Researcher: The target is a DUF4833 domain-containing protein from Flavobacterium: MAQKDCNAYRNGKFKLVDAASKTTYLIERKGKLQTESIVGTSDKLDFIVNWIDDCTYSLTPTPKTQEFLKSDLVVYTKIIGINAKELVLVTYIKDVPNSEIEMKVQIID

The starting nanobody, numbered sequentially along its chain, is: QVQLQESGGGLVQAGGSLRLSCAASGTSGPINAMGWYRQAPGKEREFVATINSSGRTEYADSVKGRFTISRDNAKNTVYLQMNSLKPEDTAVYYCAVIELTRRPPLYPELYWGQGTQVTVSS

Co-folded model of the target and the binder:
């Protein structure tokens, strides 16, 4: 049995704490929708989720999110690590070398 | 919004050298990576070279050993030193920049310059 079972996290709730800004981000992935928000605000950003393989998905901003971000860029995310408390993610832009950004998100259940 | 200004293009004889520069302004967050792409007439834009904030570089096979990428973080400027130029290097060279925004999660933004022409005559 592989230690990494990405299918268990096709849906879920996650938290990212940015120490520099002291901002906590909430991420909810459910079906084909990922909603990202900041704790303490009413702002929400929606992305369309498309799974490329078991551990890799793309995020396409909805039209409303595109207007807020001033961007229609599709970002890819790969789950590269899983433990009981967190996922290790790498985000990147397809076919753009050196676009990879690693981050850790806490699993909320 | 990030704006990119390329310079240093021009006409050069085969075997010659050129140095391209690209300055980024209007940034709202850290610049993760800077790089160069090129597009010859009738062809798709192709990757040339990239350098990230920690200095990691990557080059297309066709330019390895001839081109060197570098950056000046204080000026938000990337450079491409192009040596031993060949006619097949003729193209419009585009600067590309990846900026990290402070939006959840940290969502990268990709920006392109307007391009600078490089022409290598035989």
């Amino acid at each position: 049995m592989a230690q990494k079972d990405c299918n268990a996290y096709r849906n879920g709730k996650f938290k990212l704490v940015d120490a520099a800004s002291k901002t906590t981000y909430l991420i909810e992935r459910k079906g084909k929708l990922q909603t990202e928000s900041i704790v303490g605000t009413s702002d929400k950003l929606d992305f369309i989720v498309n799974w490329i393989d078991d551990c890799t998905y793309s995020l396409t901003p909805t039209p409303k999110t595109q207007e807020f971000l001033k961007s229609d860029l599709v970002v890819y995310t790969k789950i590269i690590g899983i433990n009981a408390k967190e996922l290790v993610l790498v985000t990147y832009i397809k076919d753009v070398p050196n676009s990879e950004i690693e981050m850790k998100v806490q699993i909320i259940d | 919004q990030v704006q990119l200004q390329e310079s240093g293009g021009g006409l050069v004889q085969a075997g010659g050298s050129l140095r391209l520069s690209c300055a980024a302004s209007g940034t709202s967050g850290p610049i993760n990576a800077m790089g160069w792409y090129r597009q010859a007439p009738g062809k798709e834009r192709e990757f040339v070279a990239t350098i990230n904030s920690s200095g990691r570089t990557e080059y297309a096979d066709s330019v390895k050993g001839r081109f060197t990428i570098s950056r000046d973080n204080a000026k938000n400027t990337v450079y491409l030193q192009m040596n031993s130029l060949k006619p097949e290097d003729t193209a419009v060279y585009y600067c590309a920049v990846i900026e990290l925004t402070r939006r959840p999660p940290l969502y990268p933004e990709l920006y392109w310059g307007q391009g600078t022409q490089v022409t290598v005559s035989s």

Modeller: All structures and binding changes here are computational predictions, and none is confirmed by measurement.

Researcher: How does the binder substitution E58T fare?

Modeller: E58, in CDR2, only grazes target P97. The mutant ranks worse than the starting design. Both T58 and binder T50 gain hydrogen bonds to target N98, so the contacts don't explain the decline.

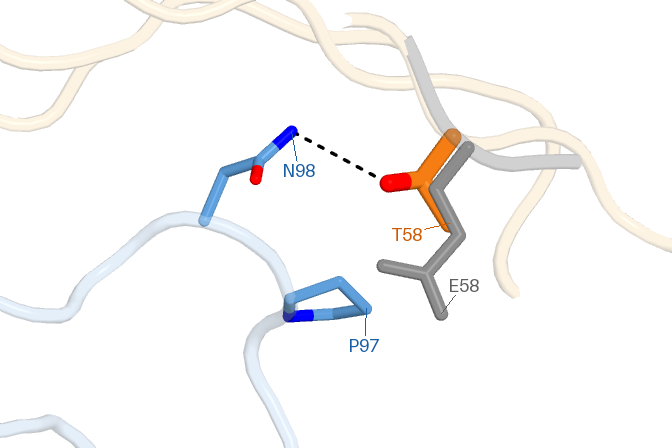
E58T beside target P97 and N98, with the old side chain gray, the new one orange and target residues blue. Only one of the repeated predictions is pictured each time, with dashes for its possible hydrogen bonds; only those that persist from model to model count as bonds in the text.

Researcher: What about A33S with N52Y?

Modeller: A33 in CDR1 and N52 in CDR2 both rest against target N98. Predicted affinity is far lower, and the complex cannot be modelled reliably. Tyrosine may fit poorly here, but either substitution could be responsible.

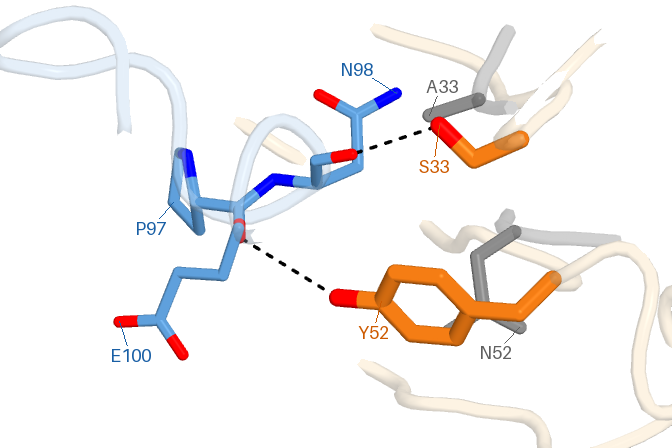
N52Y and A33S with target P97, N98 and E100.

Researcher: And R56T with L110V?

Modeller: R56 in CDR2 hydrogen-bonds to target N98 through both backbone and side chain, while L110 in CDR3 contacts target I93. The pair is expected to reduce affinity. The binding geometry is uncertain, though shorter side chains might fall short of those partners.

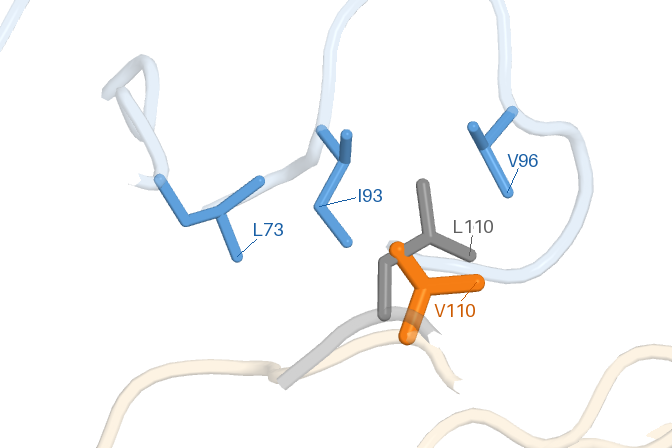
L110V with target L73, I93 and V96.

Researcher: What happens with N52V and Y107F?

Modeller: N52 touches target N98. Y107, in CDR3, lies against target F47, L69 and V75 and hydrogen-bonds to the L73 backbone. This mutant ranks far worse and has no dependable placement. Both substitutions remove polar groups, a possible cost that cannot be assigned to either.

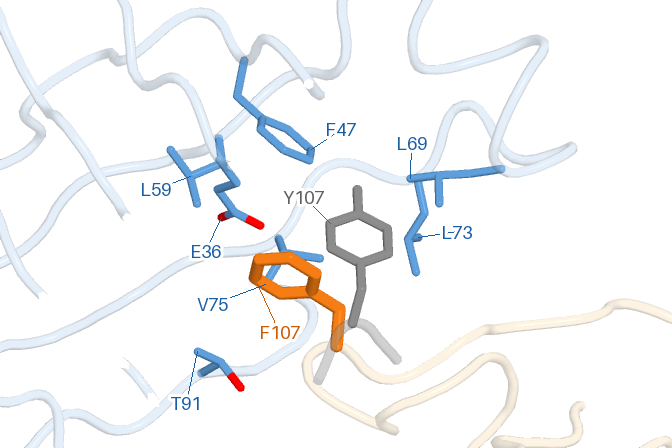
Y107F with target E36, F47, L69, L73 and V75.

Researcher: Suppose Y107L is paired with T50I?

Modeller: T50 in CDR2 meets target P97 and N98, and Y107 occupies that same hydrophobic patch. The combination is computed to be strongly unfavorable. Without a trustworthy structure, I can only suspect that these aliphatic residues miss the hydroxyls or the ring they replace.

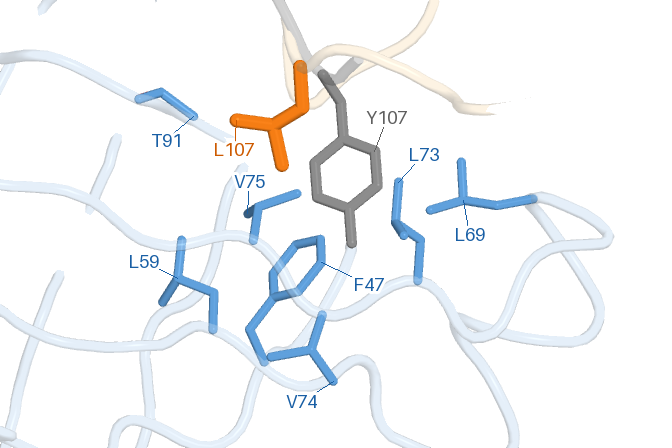
Y107L with target F47, L69, L73 and V75.

Researcher: How about R102F with L110V, both in CDR3?

Modeller: R102 brushes target D18 and Y25, and L110 contacts target I93. Predicted affinity is much lower, with no reliable pose to explain why. L110V has now appeared in two inferior mutants, but never alone.

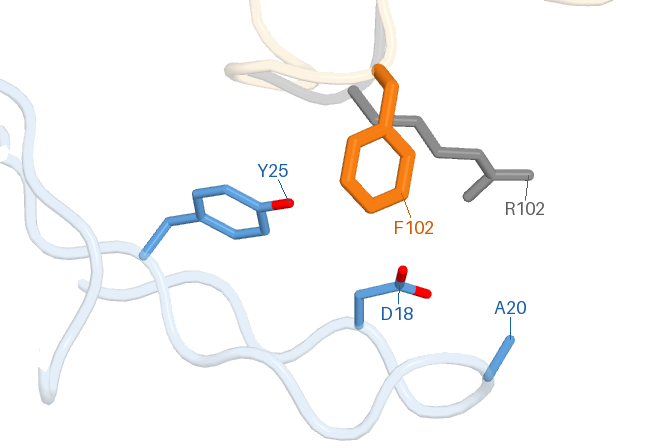
R102F with target D18, A20 and Y25.

Researcher: What do P30R and L106S do?

Modeller: P30 in CDR1 has no stable target contact, and L106 in CDR3 just reaches target M103. The mutant ranks better and becomes the current lead, carrying both forward. R30 still lacks a steady partner, and S106 only skims target T91, I101 and M103. Elsewhere, binder T50 gains a hydrogen bond to target N98, and binder Y107 trades target F47, L69 and L73 for packing and a hydrogen bond with E36. The benefit may be indirect, through loop rearrangement.

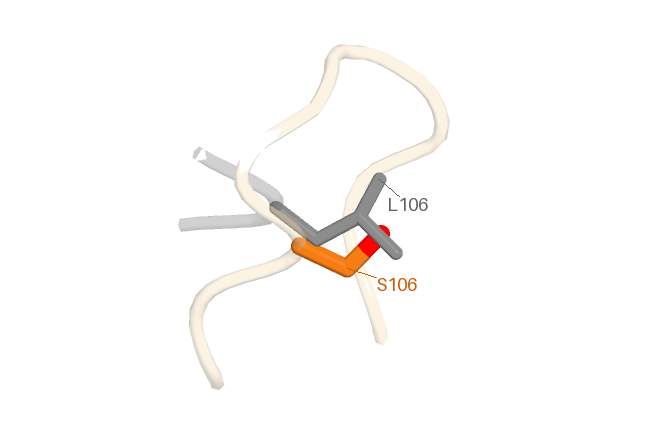
L106S, with no target residue close enough to be drawn.

Researcher: On that lead, what about R103K and P108Y?

Modeller: In CDR3, R103 contacts target I38 and L45 and forms a salt bridge with D43, while P108 sits against target V75, Y92, I93 and I101. The pair is inferior by the score. Y108 adds hydrogen bonds to the target backbone, but K103 only grazes target Y25 and L69. Losing arginine's interactions may outweigh the gains.

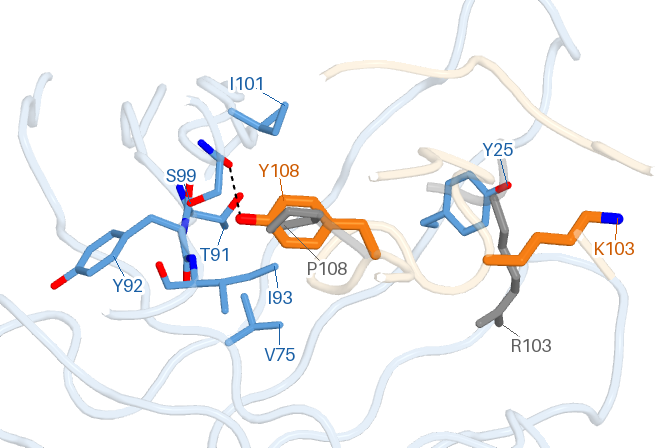
P108Y and R103K with target Y25, V75, Y92, I93 and I101.

Researcher: And T50S with Y107F?

Modeller: T50 touches target P97 and bonds to N98. Y107 bonds to target E36 and contacts L59, V75, T91 and M103. Predicted affinity is lower. S50 keeps the hydrogen bond but loses the packing, while F107 shifts to target F47, L69 and V75. The missing methyl or the missing hydroxyl could each matter.

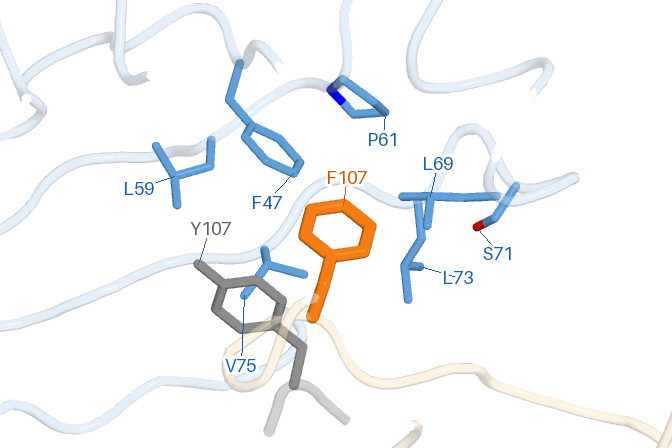
Y107F with target F47, L59, L69 and V75.

Researcher: What comes of R103L with Y107E?

Modeller: R103 holds the salt bridge to target D43, and Y107 the hydrogen bond to target E36. This is expected to reduce affinity greatly. L103 contacts target Y25 and I38 but cannot form the bridge, and E107 puts a negative charge near target E36. Repulsion in largely hydrophobic surroundings probably contributes.

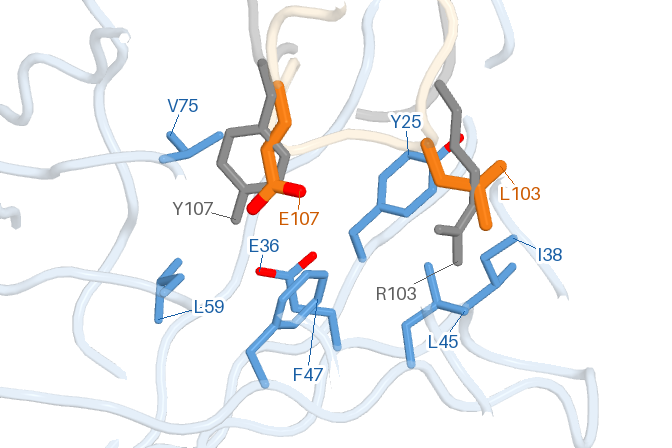
Y107E and R103L with target Y25, E36, I38 and F47.

Researcher: How does A33Q fare alone?

Modeller: A33 lies against target N98. The substitution is computed to be unfavorable. Glutamine hydrogen-bonds to the backbone of target P97 and N98, but the pose shifts, and binder T50, N52 and E58 lose contacts with that loop. The longer side chain seems to displace its neighbors.

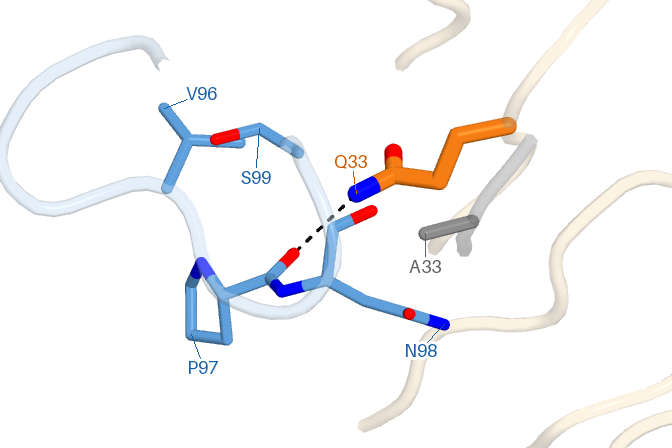
A33Q with target V96, P97, N98 and S99.

Researcher: And R103L by itself?

Modeller: R103 spans target I38, L45 and D43. The mutant ranks worse than the current lead. Of those partners, leucine keeps only L45, suggesting that arginine's reach and charge are useful in this particular pose.

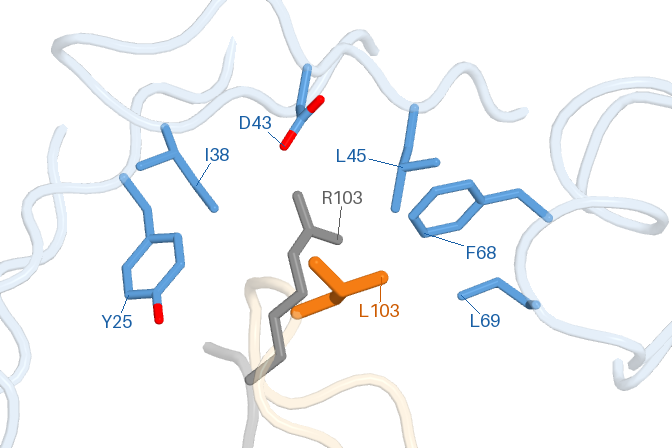
R103L with target I38, D43 and L45.

Researcher: What does P104S do?

Modeller: P104 in CDR3 contacts target L16, D18 and Y25. Predicted affinity is far higher, so P104S joins the current lead. Serine hydrogen-bonds to target E36, and the backbone of binder R102 bonds to target Y25. Binder R103 leaves target D43 for the F68 backbone. Replacing rigid proline with a small polar residue probably lets the loop resettle while supplying a partner for the glutamate.

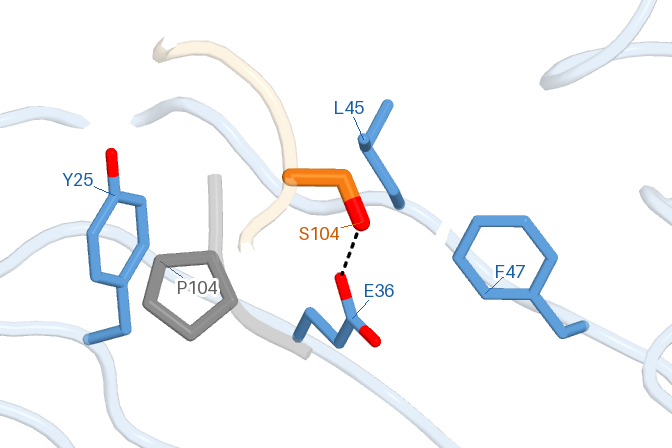
P104S, with the old binder laid onto the new pose, beside target Y25, E36, L45 and F47.

Researcher: From there, what about T50V and P105I?

Modeller: T50 meets target P97 and N98, and P105 in CDR3 meets target L16 and Y25. The mutant ranks far worse. I105 adds contact with target I27 and a backbone bond to E36, but V50 loses target P97, and binder A33 and R56 lose interactions with target N98. A looser hold on that loop may be the cost.

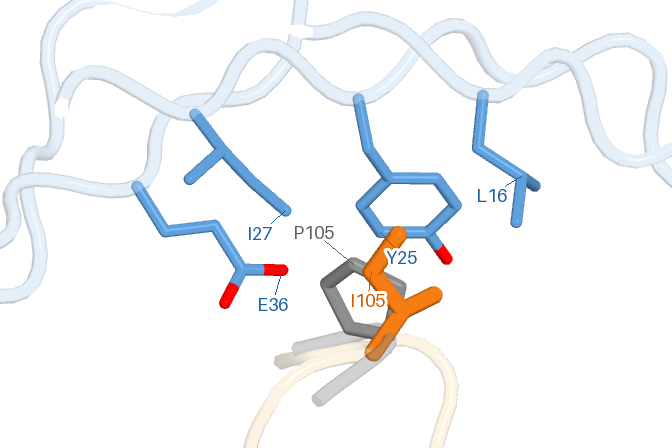
P105I with target L16, Y25, I27 and E36.

Researcher: How about R103F with E109L?

Modeller: R103 now lies against target F68 and L69, bonding to the F68 backbone, while E109 in CDR3 scarcely reaches L69. The pair is expected to enhance affinity, and both enter the current lead. F103 rests on target F68 and L109 on target L69. Binder Q1 also meets target K70, and binder R30 forms a salt bridge with target D18. Hydrophobic residues plausibly suit the nonpolar helix surface, particularly with the D43 bridge already gone, though neither substitution is isolated.

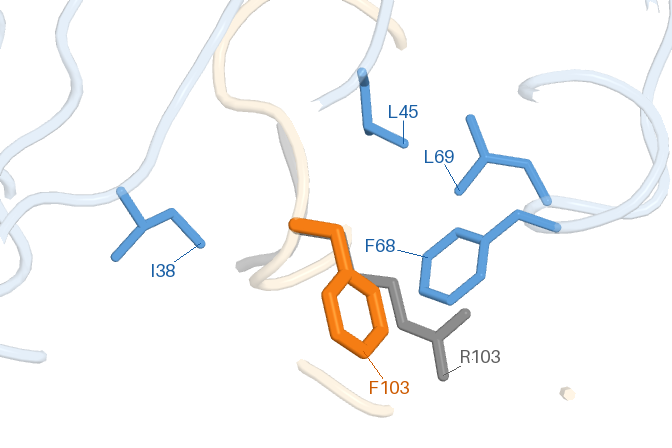
R103F with target I38, L45, F68 and L69.

Researcher: What about A33V and L100Y?

Modeller: A33 touches target N98, and L100 in CDR3 touches target I101. The mutant is inferior by the score. Y100 keeps its partner and adds a hydrogen bond to target T91, but V33 only brushes target N98 and S99. Binder T50, N52 and R56 lose interactions with target P97 or N98, which may outweigh the new bond.

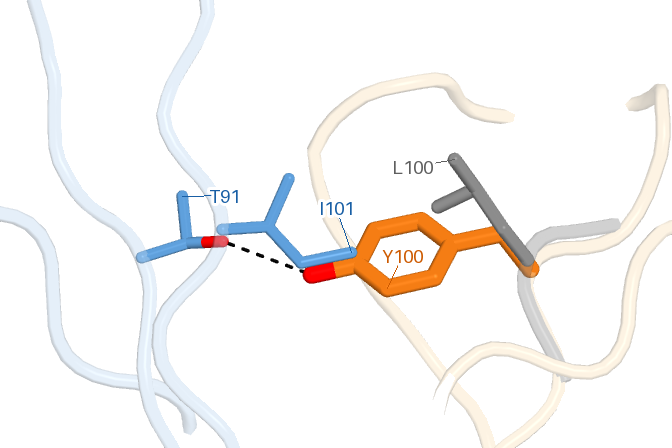
L100Y with target T91 and I101.

Researcher: And S104F with Y107I?

Modeller: S104 bonds to target E36. Y107 nestles among target F47, P61, L69, L73 and V75, bonding to S71 and the L73 backbone. Predicted affinity is much lower. F104 lies across target E36, S37, I38 and L45, while I107 reaches only target E36 and F47. Neither side chain can hydrogen-bond, and isoleucine likely underfills the pocket.

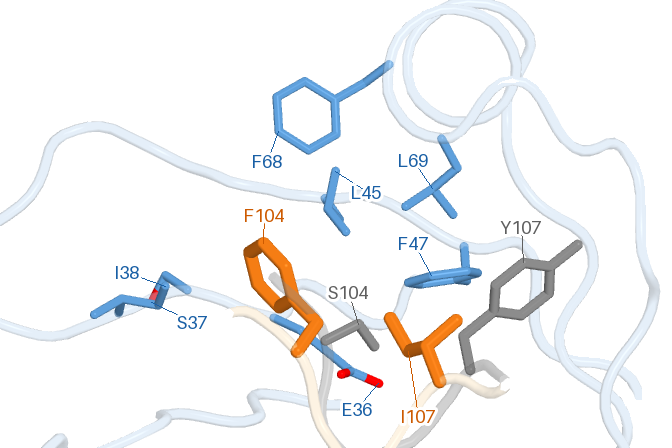
Y107I and S104F with target E36, S37, I38, L45 and F47.

Researcher: Suppose A33V is paired with N52R?

Modeller: Both original residues contact target N98. Predicted affinity is about unchanged, and the current lead stays. V33 makes only light contacts, but R52 bonds to the backbone of target N98 and E100 and forms a salt bridge with E100. Those gains may offset binder R56 losing its bonds to target N98.

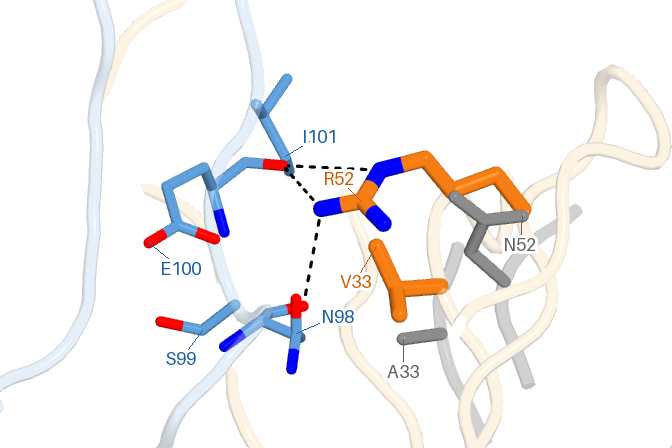
N52R and A33V with target N98, S99, E100 and I101.

Researcher: What do N52H and S104K do?

Modeller: N52 contacts target N98, and S104 bonds to target E36. The pair is computed to be strongly unfavorable. K104 forms a salt bridge with target E36 and touches F47, but H52 has no lasting contact, and binder A33 and R56 lose interactions with target N98. Lysine's bulk or histidine's fit could be at fault.

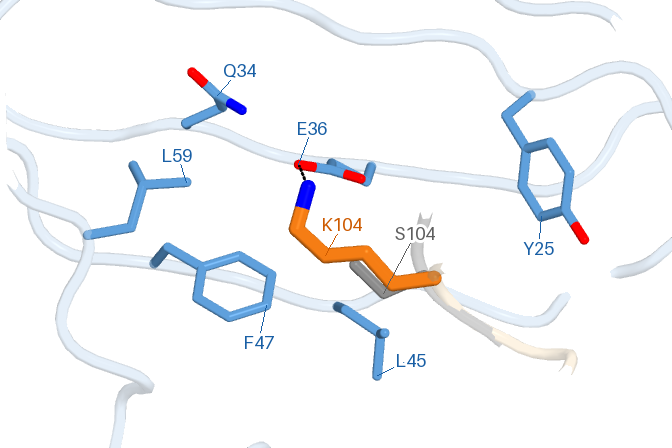
S104K with target Y25, Q34, E36 and F47.

Researcher: Which design is best overall?

Modeller: The one carrying P30R, R103F, P104S, L106S and E109L, which ranks far better than the start and has a confidently predicted interface: QVQLQESGGGLVQAGGSLRLSCAASGTSGRINAMGWYRQAPGKEREFVATINSSGRTEYADSVKGRFTISRDNAKNTVYLQMNSLKPEDTAVYYCAVIELTRFSPSYPLLYWGQGTQVTVSS

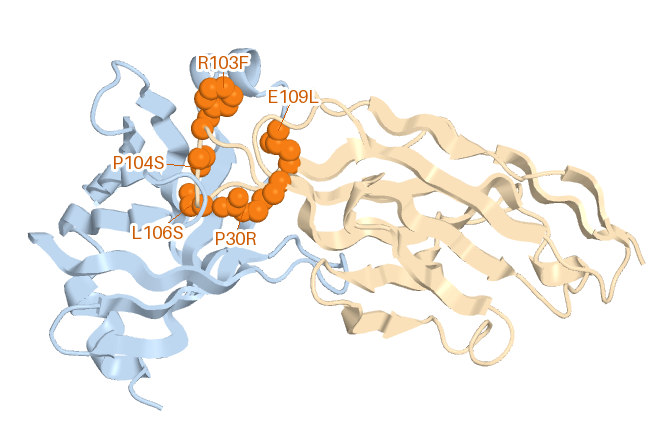
The whole final complex, target pale blue and binder pale orange, with side chains that differ from the start as orange spheres.

Researcher: So what does this target want from a binder?

Modeller: The predictions favor a CDR3 that offers small hydrogen-bonding side chains to target E36. Serines at 104 and 106 both do so in the final design, and P104S is the only gain traced to a single substitution. They also favor tyrosine at 107, whose ring fills the patch around target F47, L69 and V75 while its hydroxyl finds polar partners. Every mutant replacing it ranks worse, although each carries a second substitution. Around it, binder P105 covers target L16 and Y25, binder P108 covers target V75, I93 and I101, and, with S104 in place, hydrophobic residues at 103 and 109 suit target F68 and L69.

The other anchor is target P97 and N98, held by compact binder residues A33, T50 and N52 and by hydrogen bonds from R56. Arginine at 52, alongside V33, is tolerated without gain. The predictions argue against a long side chain at 33, negative charge at 107 and probably bulk at 104, and against adding a local bond at the expense of the network around target N98.